# Reading the interface of a minibinder for a Burkholderiaceae C2H2-type protein

We begin with an 86-residue helical minibinder, modelled against the strands and neighbouring loops of a C2H2-type domain-containing protein from Burkholderiaceae.

Target: MADNTCVRCGAVPPPHDVVSVASADGTFRLLCSRCFNTEMAYLAEVHAFEHPEFTPVRLSDADGVVHEFHFRSLLFGDQLSLEAFELVPGDDDCAGFRFQLLGDPRSDPFELLGNLVQKMKRALAVKHLVEDAGHLVVAETTVRGRIEWDGSENDRLPCVVIDGRRVDWSDFGAMLMAFEGWQFRIDLVDPSDEA

Starting binder: SFKFRLVDALRKLLESMPEKDPFRGFFEVAYIFLKSFDADTVDSYIERKGLESFVPTFERLVEKKKSAKTLFNLLIRFYDRISRVR

Co-folded model of the target and the binder:
Amino acid sequence: MADNTCVRCGAVPPPHDVVSVASADGTFRLLCSRCFNTEMAYLAEVHAFEHPEFTPVRLSDADGVVHEFHFRSLLFGDQLSLEAFELVPGDDDCAGFRFQLLGDPRSDPFELLGNLVQKMKRALAVKHLVEDAGHLVVAETTVRGRIEWDGSENDRLPCVVIDGRRVDWSDFGAMLMAFEGWQFRIDLVDPSDEA
Amino acid sequence: SFKFRLVDALRKLLESMPEKDPFRGFFEVAYIFLKSFDADTVDSYIERKGLESFVPTFERLVEKKKSAKTLFNLLIRFYDRISRVR
């Protein structure tokens, strides 16, 4: 496991709870989310801020498959970012569902969590891919997912994550050939909104 | 230089933002830190990570007056990608 030691408190948080923060000298330092939020609360003058922590939740998708979600809360200025994500062994940042909402850091964090969980349930209730004879195909004529770096330093193509599944760019292109000659529209939606 | 273009886009964004915008503090910090980085270092990160298209995209979305929330989330994902150890 890479050394994820927080340079401020000395704790070793889980890898998903580490924030890389730029220093004035052009280097990066690692902080746990709690220490990052302490620094941001000071800079933003959010004097009574308490770092929220939530235990993982388990939610079922439309096929009854259970997904376990972990949370990370990050304070950016006067906005609290609450992110939920799956941990997929062997794929640090690409596979699995990810969700985010932004909220007021002075409000009840459990209200933000509740809203995030409802967003997660709505997304999990829909399948955009089906498997046919070992190949993934689109289930309908609308596909929702997220764009991710495919993990290669020298490859400039993304992968996409659909239904929490990593789909390489060439495989995604192959899926679209069922619609050769059709028109498309792409709406790029930021993570805090609902696609 | 990608660095100088991003710094200039952030400056323009900050000039157009209301003083009480909840995202203003974030963009002020981002502006200051990005200005402090060596341009070759920033450009190398962008090129190594295949993120050259981010710069003109961010510039254009600032010019089109996209919401601070959208620009915040765009910049956060960019920063997260640039700063990853992998």
């Amino acid at each position: 496991m890479a050394d994820n030691t927080c340079v401020r408190c000395g704790a070793v948080p889980p890898p998903h709870d580490v924030v890389s923060v730029a220093s004035a000298d052009g280097t990066f330092r690692l902080l746990c989310s709690r220490c990052f939020n302490t620094e941001m609360a000071y800079l933003a003058e959010v004097h009574a801020f308490e770092h929220p922590e939530f235990t993982p939740v388990r939610l079922s998708d439309a096929d009854g498959v259970v997904h376990e979600f972990h949370f990370r809360s990050l304070l950016f200025g006067d906005q609290l970012s609450l992110e939920a994500f799956e941990l997929v062994p062997g794929d640090d940042d690409c596979a699995g569902f990810r969700f985010q909402l932004l909220g007021d850091p002075r409000s009840d964090p459990f209200e933000l969590l509740g809203n995030l969980v409802q967003k997660m349930k709505r997304a999990l209730a829909v399948k955009h891919l089906v498997e046919d004879a070992g190949h993934l195909v689109v289930a309908e004529t609308t596909v929702r997912g997220r764009i991710e770096w495919d993990g290669s330093e020298n490859d400039r193509l993304p992968c996409v994550v659909i239904d929490g599944r990593r789909v390489d760019w060439s495989d995604f292109g192959a899926m679209l050939m069922a619609f050769e000659g059709w028109q498309f529209r792409i709406d790029l939606v930021d993570p805090s909104d609902e696609a | 230089s990608f660095k100088f273009r991003l710094v200039d886009a952030l400056r323009k964004l900050l000039e157009s933002m209301p003083e009480k915008d909840p995202f203003r503090g974030f963009f002020e910090v981002a502006y200051i830190f990005l200005k402090s980085f060596d341009a070759d270092t920033v450009d190398s990160y962008i090129e190594r990570k295949g993120l050259e298209s981010f710069v003109p995209t961010f510039e254009r979305l600032v010019e089109k007056k996209k919401s601070a929330k959208t620009l915040f989330n765009l910049l956060i994902r960019f920063y997260d990608r640039i700063s990853r150890v992998r």

Binder helices 2 and 5 make most of the contacts. The binder's F26, F72 and I76 gather around target F76, while its K69 and N73 meet the target loop from D190 to D193. Every structure and outcome here is computed, and none is confirmed by experiment. We compare each variant with the parent, the best design so far.

## 1. F33V+K69I+R77F

The modelled interface deteriorates sharply. In helix 5, K69 had formed salt bridges with target D190 and D193, and R77 with target E148; neither hydrophobic replacement can do that. V33 loses a marginal contact with target A22, and the binder shifts. Lost charge pairing is a plausible cause, but the substitutions are not separated.

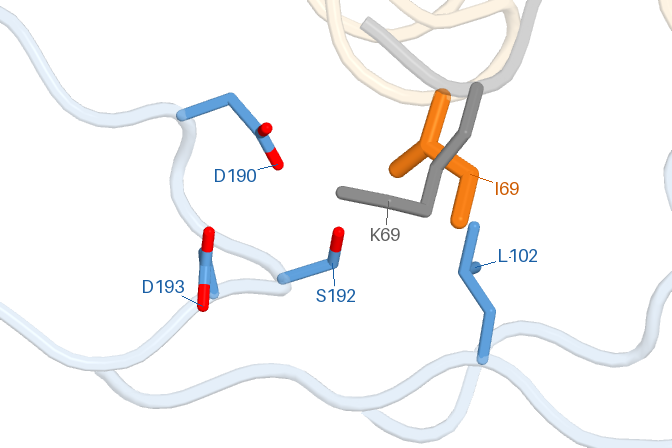
K69I near target L102, D190, S192 and D193, with the old side chain gray, the new one orange and target residues blue. Each close-up shows one of several predicted models, with close polar atoms joined by dashes; only those that persist from model to model count as bonds in the text.

## 2. R81F

This substitution is predicted to be neutral, so the parent stays. Phenylalanine rests against target W149, as arginine did. Although the binder shifts, either side chain apparently offers the tryptophan an adequate surface.

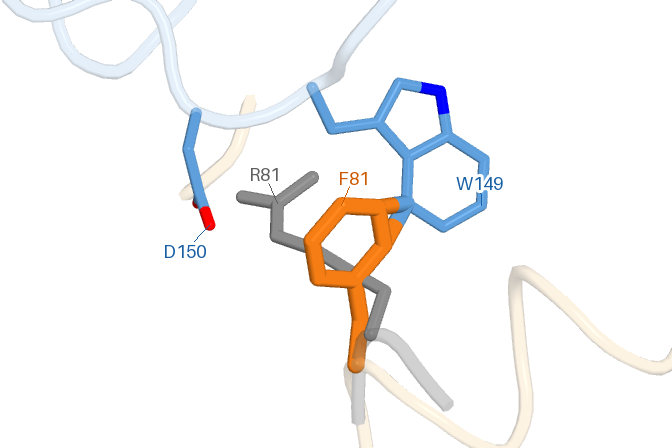
R81F beside target W149 and D150.

## 3. R77H

Again the ranking hardly moves, and we keep the parent. Histidine gives up the salt bridge to target E148 and the packing on target P191, but also removes a positive charge near target R98. Those effects may cancel.

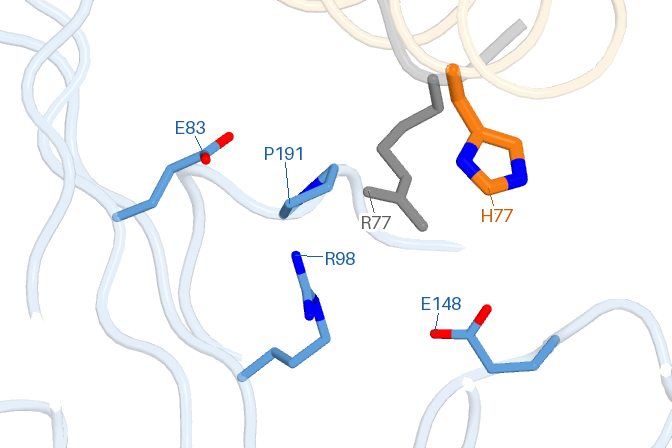
R77H with target R98, E148 and P191.

## 4. R84Q

The modelled interface improves, and this variant becomes the parent. Glutamine, late in helix 5, loses arginine's salt bridge to target D93 and finds no steady partner. The binder resettles, however, bringing its V29 onto target M40 and its F33 onto target S20. The benefit may come from that new seating.

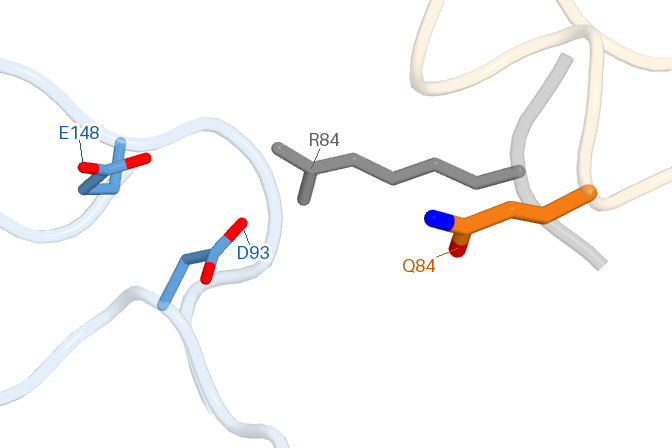
R84Q with target D93 and E148.

## 5. K49R+R77K+Y79F

This combination ranks worse. In helix 3, position 49 trades a salt bridge with target D150 for packing on target W149, while K77 still pairs with target E148. F79 lacks the hydroxyl that bonded to the backbone of target S20, and loses steady contact. The pose also moves, so blame is hard to assign.

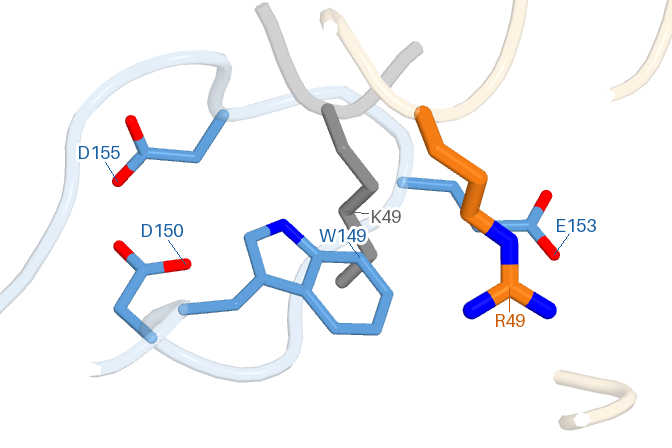
K49R among target W149, D150, E153 and D155.

## 6. S53D

Predicted affinity is lower. Serine in helix 4 had no steady partner, and aspartate gains a salt bridge to target R156. But the binder shifts, and its F33 leaves target S20 and F28. The new charge pair may not repay the lost packing.

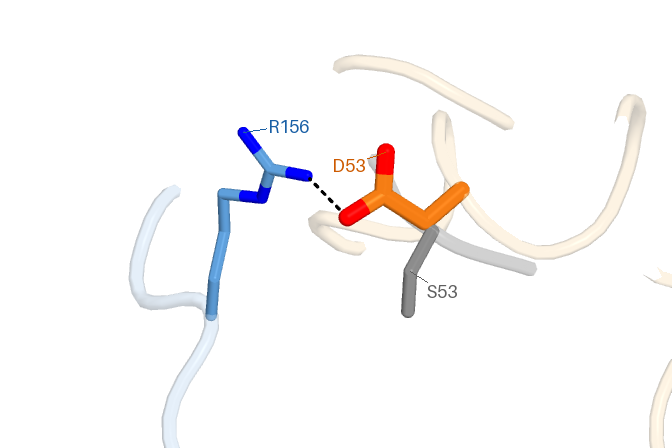
S53D beside target R156.

## 7. V29N+K49G+I76V

The variant is predicted to bind more weakly. Polar N29 loses valine's contact with target M40, G49 cannot bridge to target D150, and the smaller V76 still touches target F76. Any of these changes, or the accompanying shift in pose, could contribute.

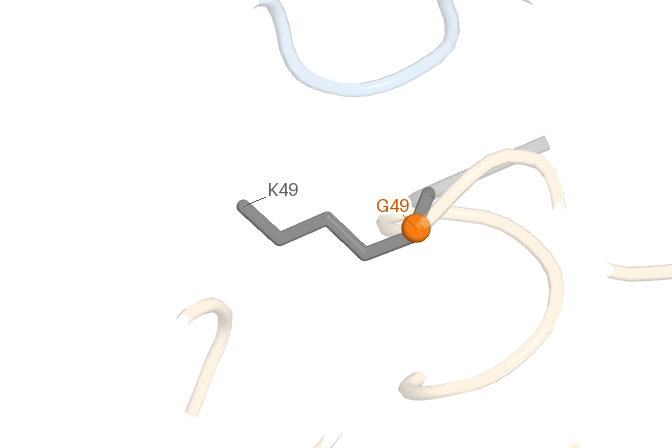
K49G, with the old binder laid onto the new pose and no target residue near enough to draw.

## 8. I76W

Here predicted affinity is higher, and we carry W76 forward. Isoleucine in helix 5 reached target F76; tryptophan reaches target L74 as well. Its broad ring probably covers these hydrophobic strand residues more fully. Nearby, binder D80 gains a salt bridge to target R72, while binder R81 loses one to target D93.

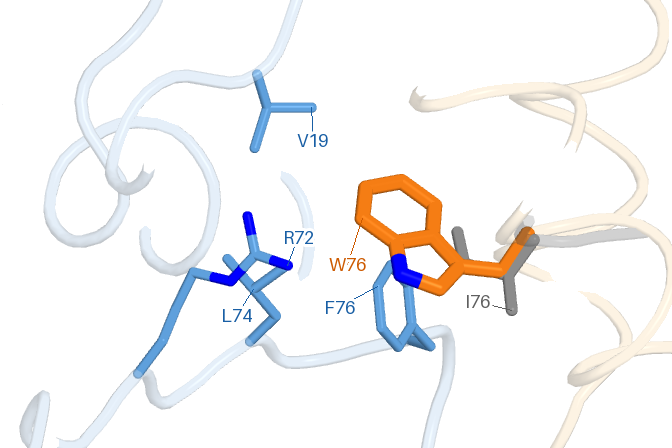
I76W against target V19, R72, L74 and F76.

## 9. E52D+L61K+Y79K

This variant ranks far worse. D52 preserves the salt bridge to target R156, and position 61 has no steady target contact before or after. K79 only grazes target S20, where tyrosine both packed and bonded to the backbone. That makes it a suspect, though charge at 61 could also disturb the binder's fold.

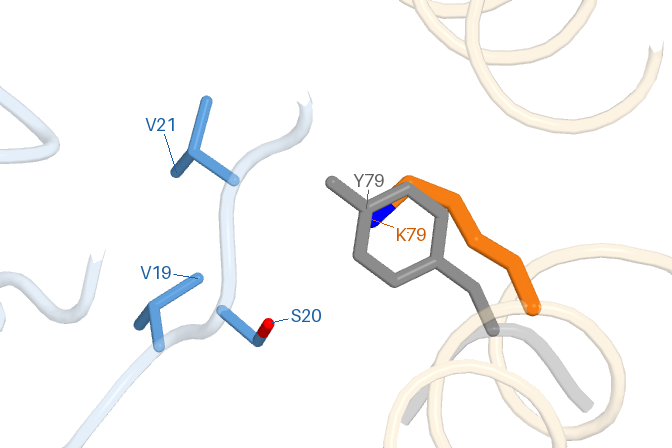
Y79K beside target V19, S20 and V21.

## 10. Y79V

On its own, this substitution is predicted to be strongly deleterious. Valine loses both the packing and the backbone hydrogen bond at target S20. Together with the phenylalanine and lysine variants, this suggests that the strand suits a long aromatic side chain tipped with a hydroxyl.

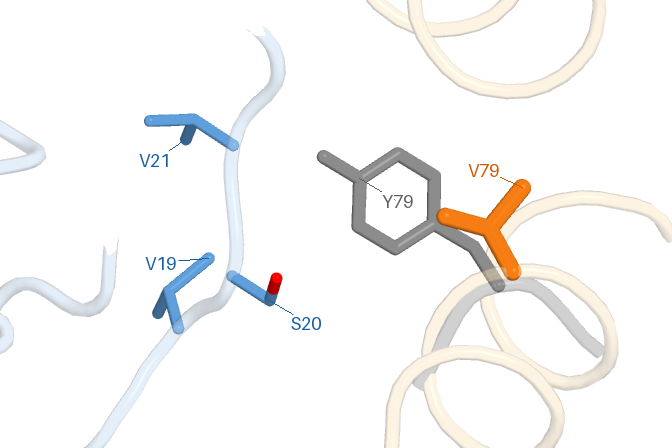
Y79V beside target V19, S20 and V21.

## 11. G25N+F37R+N73I

The modelled interface deteriorates greatly. N25 only brushes the target helix around L43, and R37 keeps the contact with target F28. I73 packs against the target loop but cannot make asparagine's hydrogen bonds to target Q100 and D190. Leaving those polar groups unpartnered may be costly, though we cannot isolate that effect.

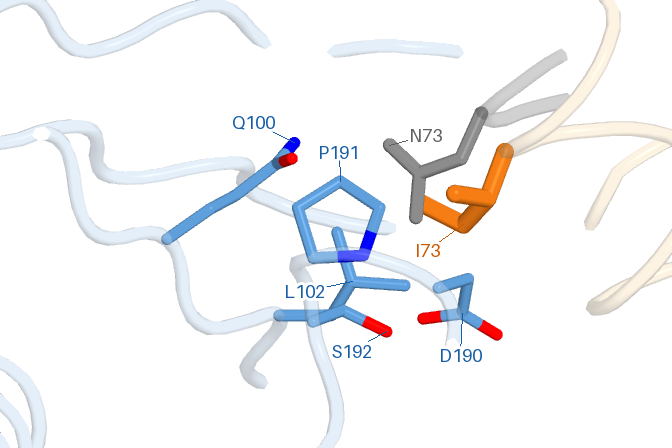
N73I among target Q100, L102, D190, P191 and S192.

## 12. L51Y

The variant ranks worse. Leucine, in a binder loop, packs against target W149, whereas tyrosine scarcely reaches it. The larger ring seems to fit less well, even though binder R48 gains a salt bridge to target E153.

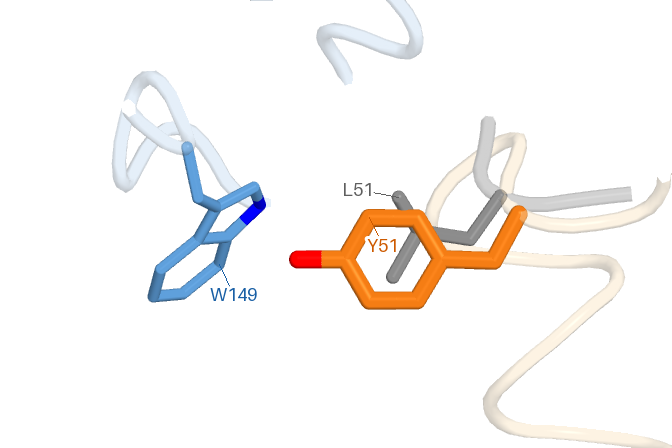
L51Y beside target W149.

## 13. E47Y+F54R+F72Y

Predicted affinity is much lower. Y47 keeps the backbone hydrogen bond to target R156, Y72 still packs on target F76 and L102, and position 54 stays out of steady contact. These contacts explain little. Arginine may disrupt the binder's own packing, or the hydroxyl at 72 may suit its hydrophobic surroundings poorly.

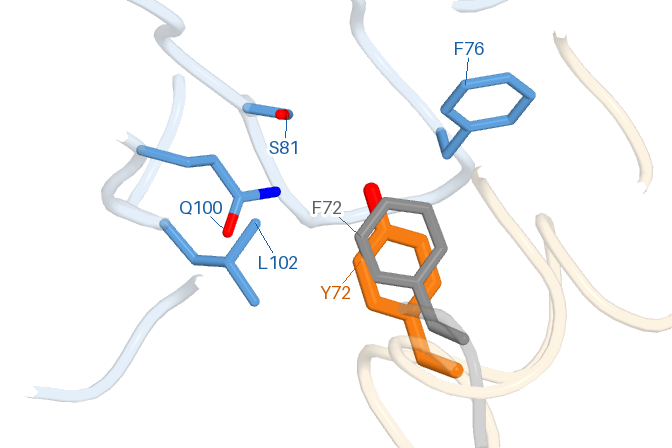
F72Y with target F76, S81, Q100 and L102.

## 14. F33R

This change is predicted to weaken binding greatly. Phenylalanine in helix 2 now lies across target S20, V21, A22 and F28; arginine retains only A22. Binder V29 and I32 lose their contacts too, suggesting that the ring helps seat the whole helix.

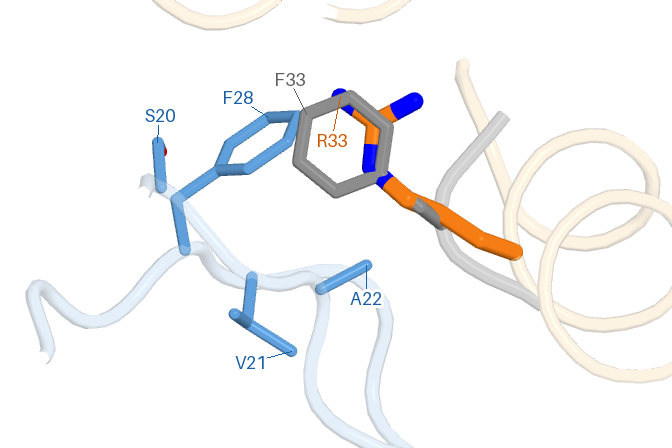
F33R against target S20, V21, A22 and F28.

## 15. G25S+N73H+S83G

The variant is predicted to bind more tightly and becomes the parent. S25 packs on target L43 and A44, adding contact where glycine made little. H73 keeps the hydrogen bond to target D190 and exchanges target Q100 for S192. Position 83 remains marginal, while binder F26 gains target M40. The gain belongs to the set as a whole.

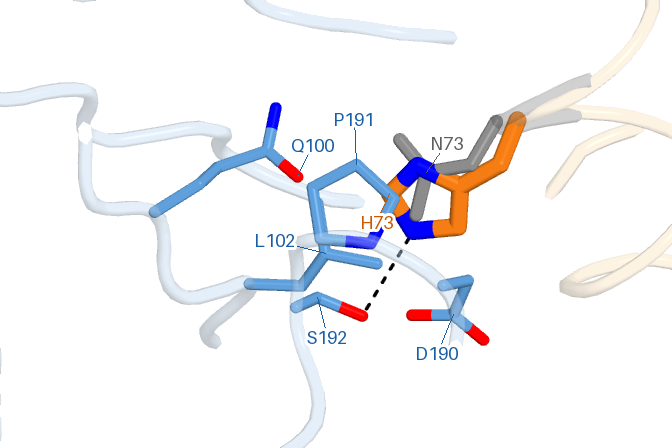
N73H among target Q100, L102, D190, P191 and S192.

## 16. F33Q+F37L+D80Q

The modelled interface deteriorates. Q33 keeps only target A22 from phenylalanine's broad footprint. L37 adds target A22 and G26 to its contact with target F28, and Q80 bonds to the backbone of target S20. These additions apparently fail to offset losses along helix 2, including its packing on target M40.

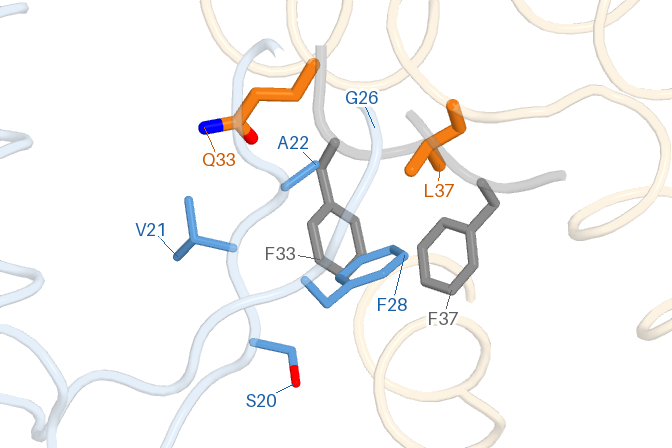
F33Q and F37L with target S20, V21, A22, G26 and F28.

## 17. I82L

This conservative swap ranks far worse. Leucine in helix 5 reaches target F28, whereas isoleucine had no steady target contact. Yet binder F26 and V29 leave target M40, and binder I32 leaves target A22. The altered branching may disturb how helix 2 sits.

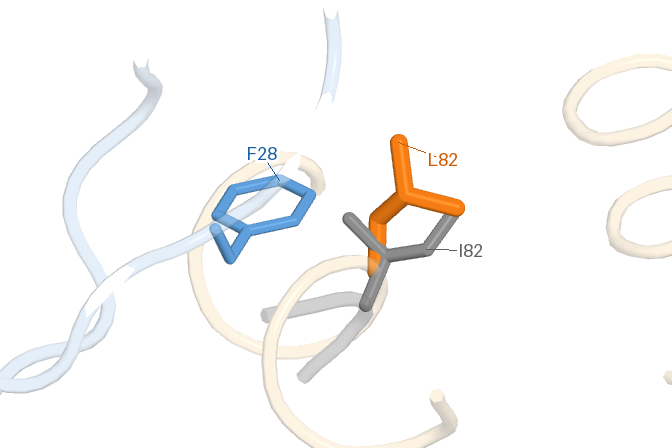
I82L beside target F28.

## 18. D80Q

Alone, this substitution is predicted to be strongly deleterious. Aspartate lay at the fringe of target R72; glutamine skims target V19 and S20, without the backbone bond seen in variant 16. Helix 2 again loses packing at target M40 and A22, so the cost may be indirect.

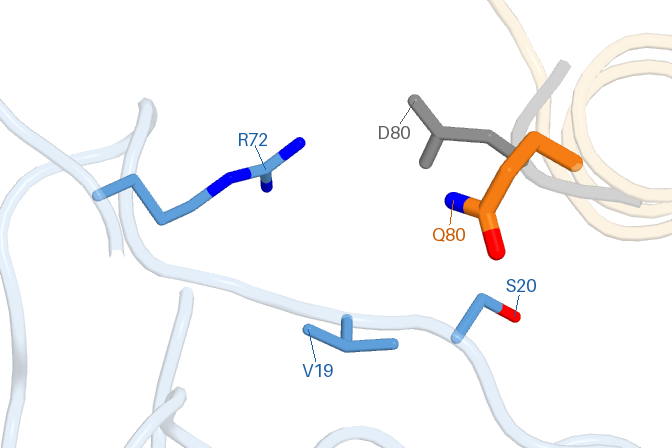
D80Q with target V19, S20 and R72.

## What this target wants from a binder

The best design is variant 15, carrying G25S+N73H+I76W+S83G+R84Q. It ranks far better than the start, and its interface is confidently predicted.

Final binder: SFKFRLVDALRKLLESMPEKDPFRSFFEVAYIFLKSFDADTVDSYIERKGLESFVPTFERLVEKKKSAKTLFHLLWRFYDRIGQVR

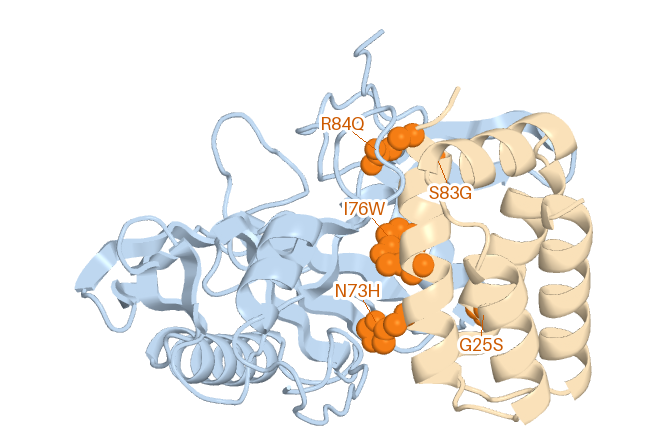
The final complex, with the target pale blue, the binder pale orange and side chains that differ from the start as orange spheres.

The predictions favor aromatic coverage of the target's strands: binder W76 over target V19, L74 and F76, binder F33 across target S20 to A22 and F28, and binder Y79 with its hydroxyl on the backbone of target S20. Binder F26 and V29 supply hydrophobic packing on target M40, and leucine at 51 suits target W149.

At the target's acidic loop, the favored designs keep a positive K69 and a hydrogen-bonding residue at 73, although these positions were changed only in combinations. Positions 77 and 81 appear more tolerant.

The predictions argue against shrinking Y79, making F33 polar or charged, and changing D80 to glutamine or I82 to leucine. Above all, they disfavor a new salt bridge or contact that comes at the expense of helix 2's packing.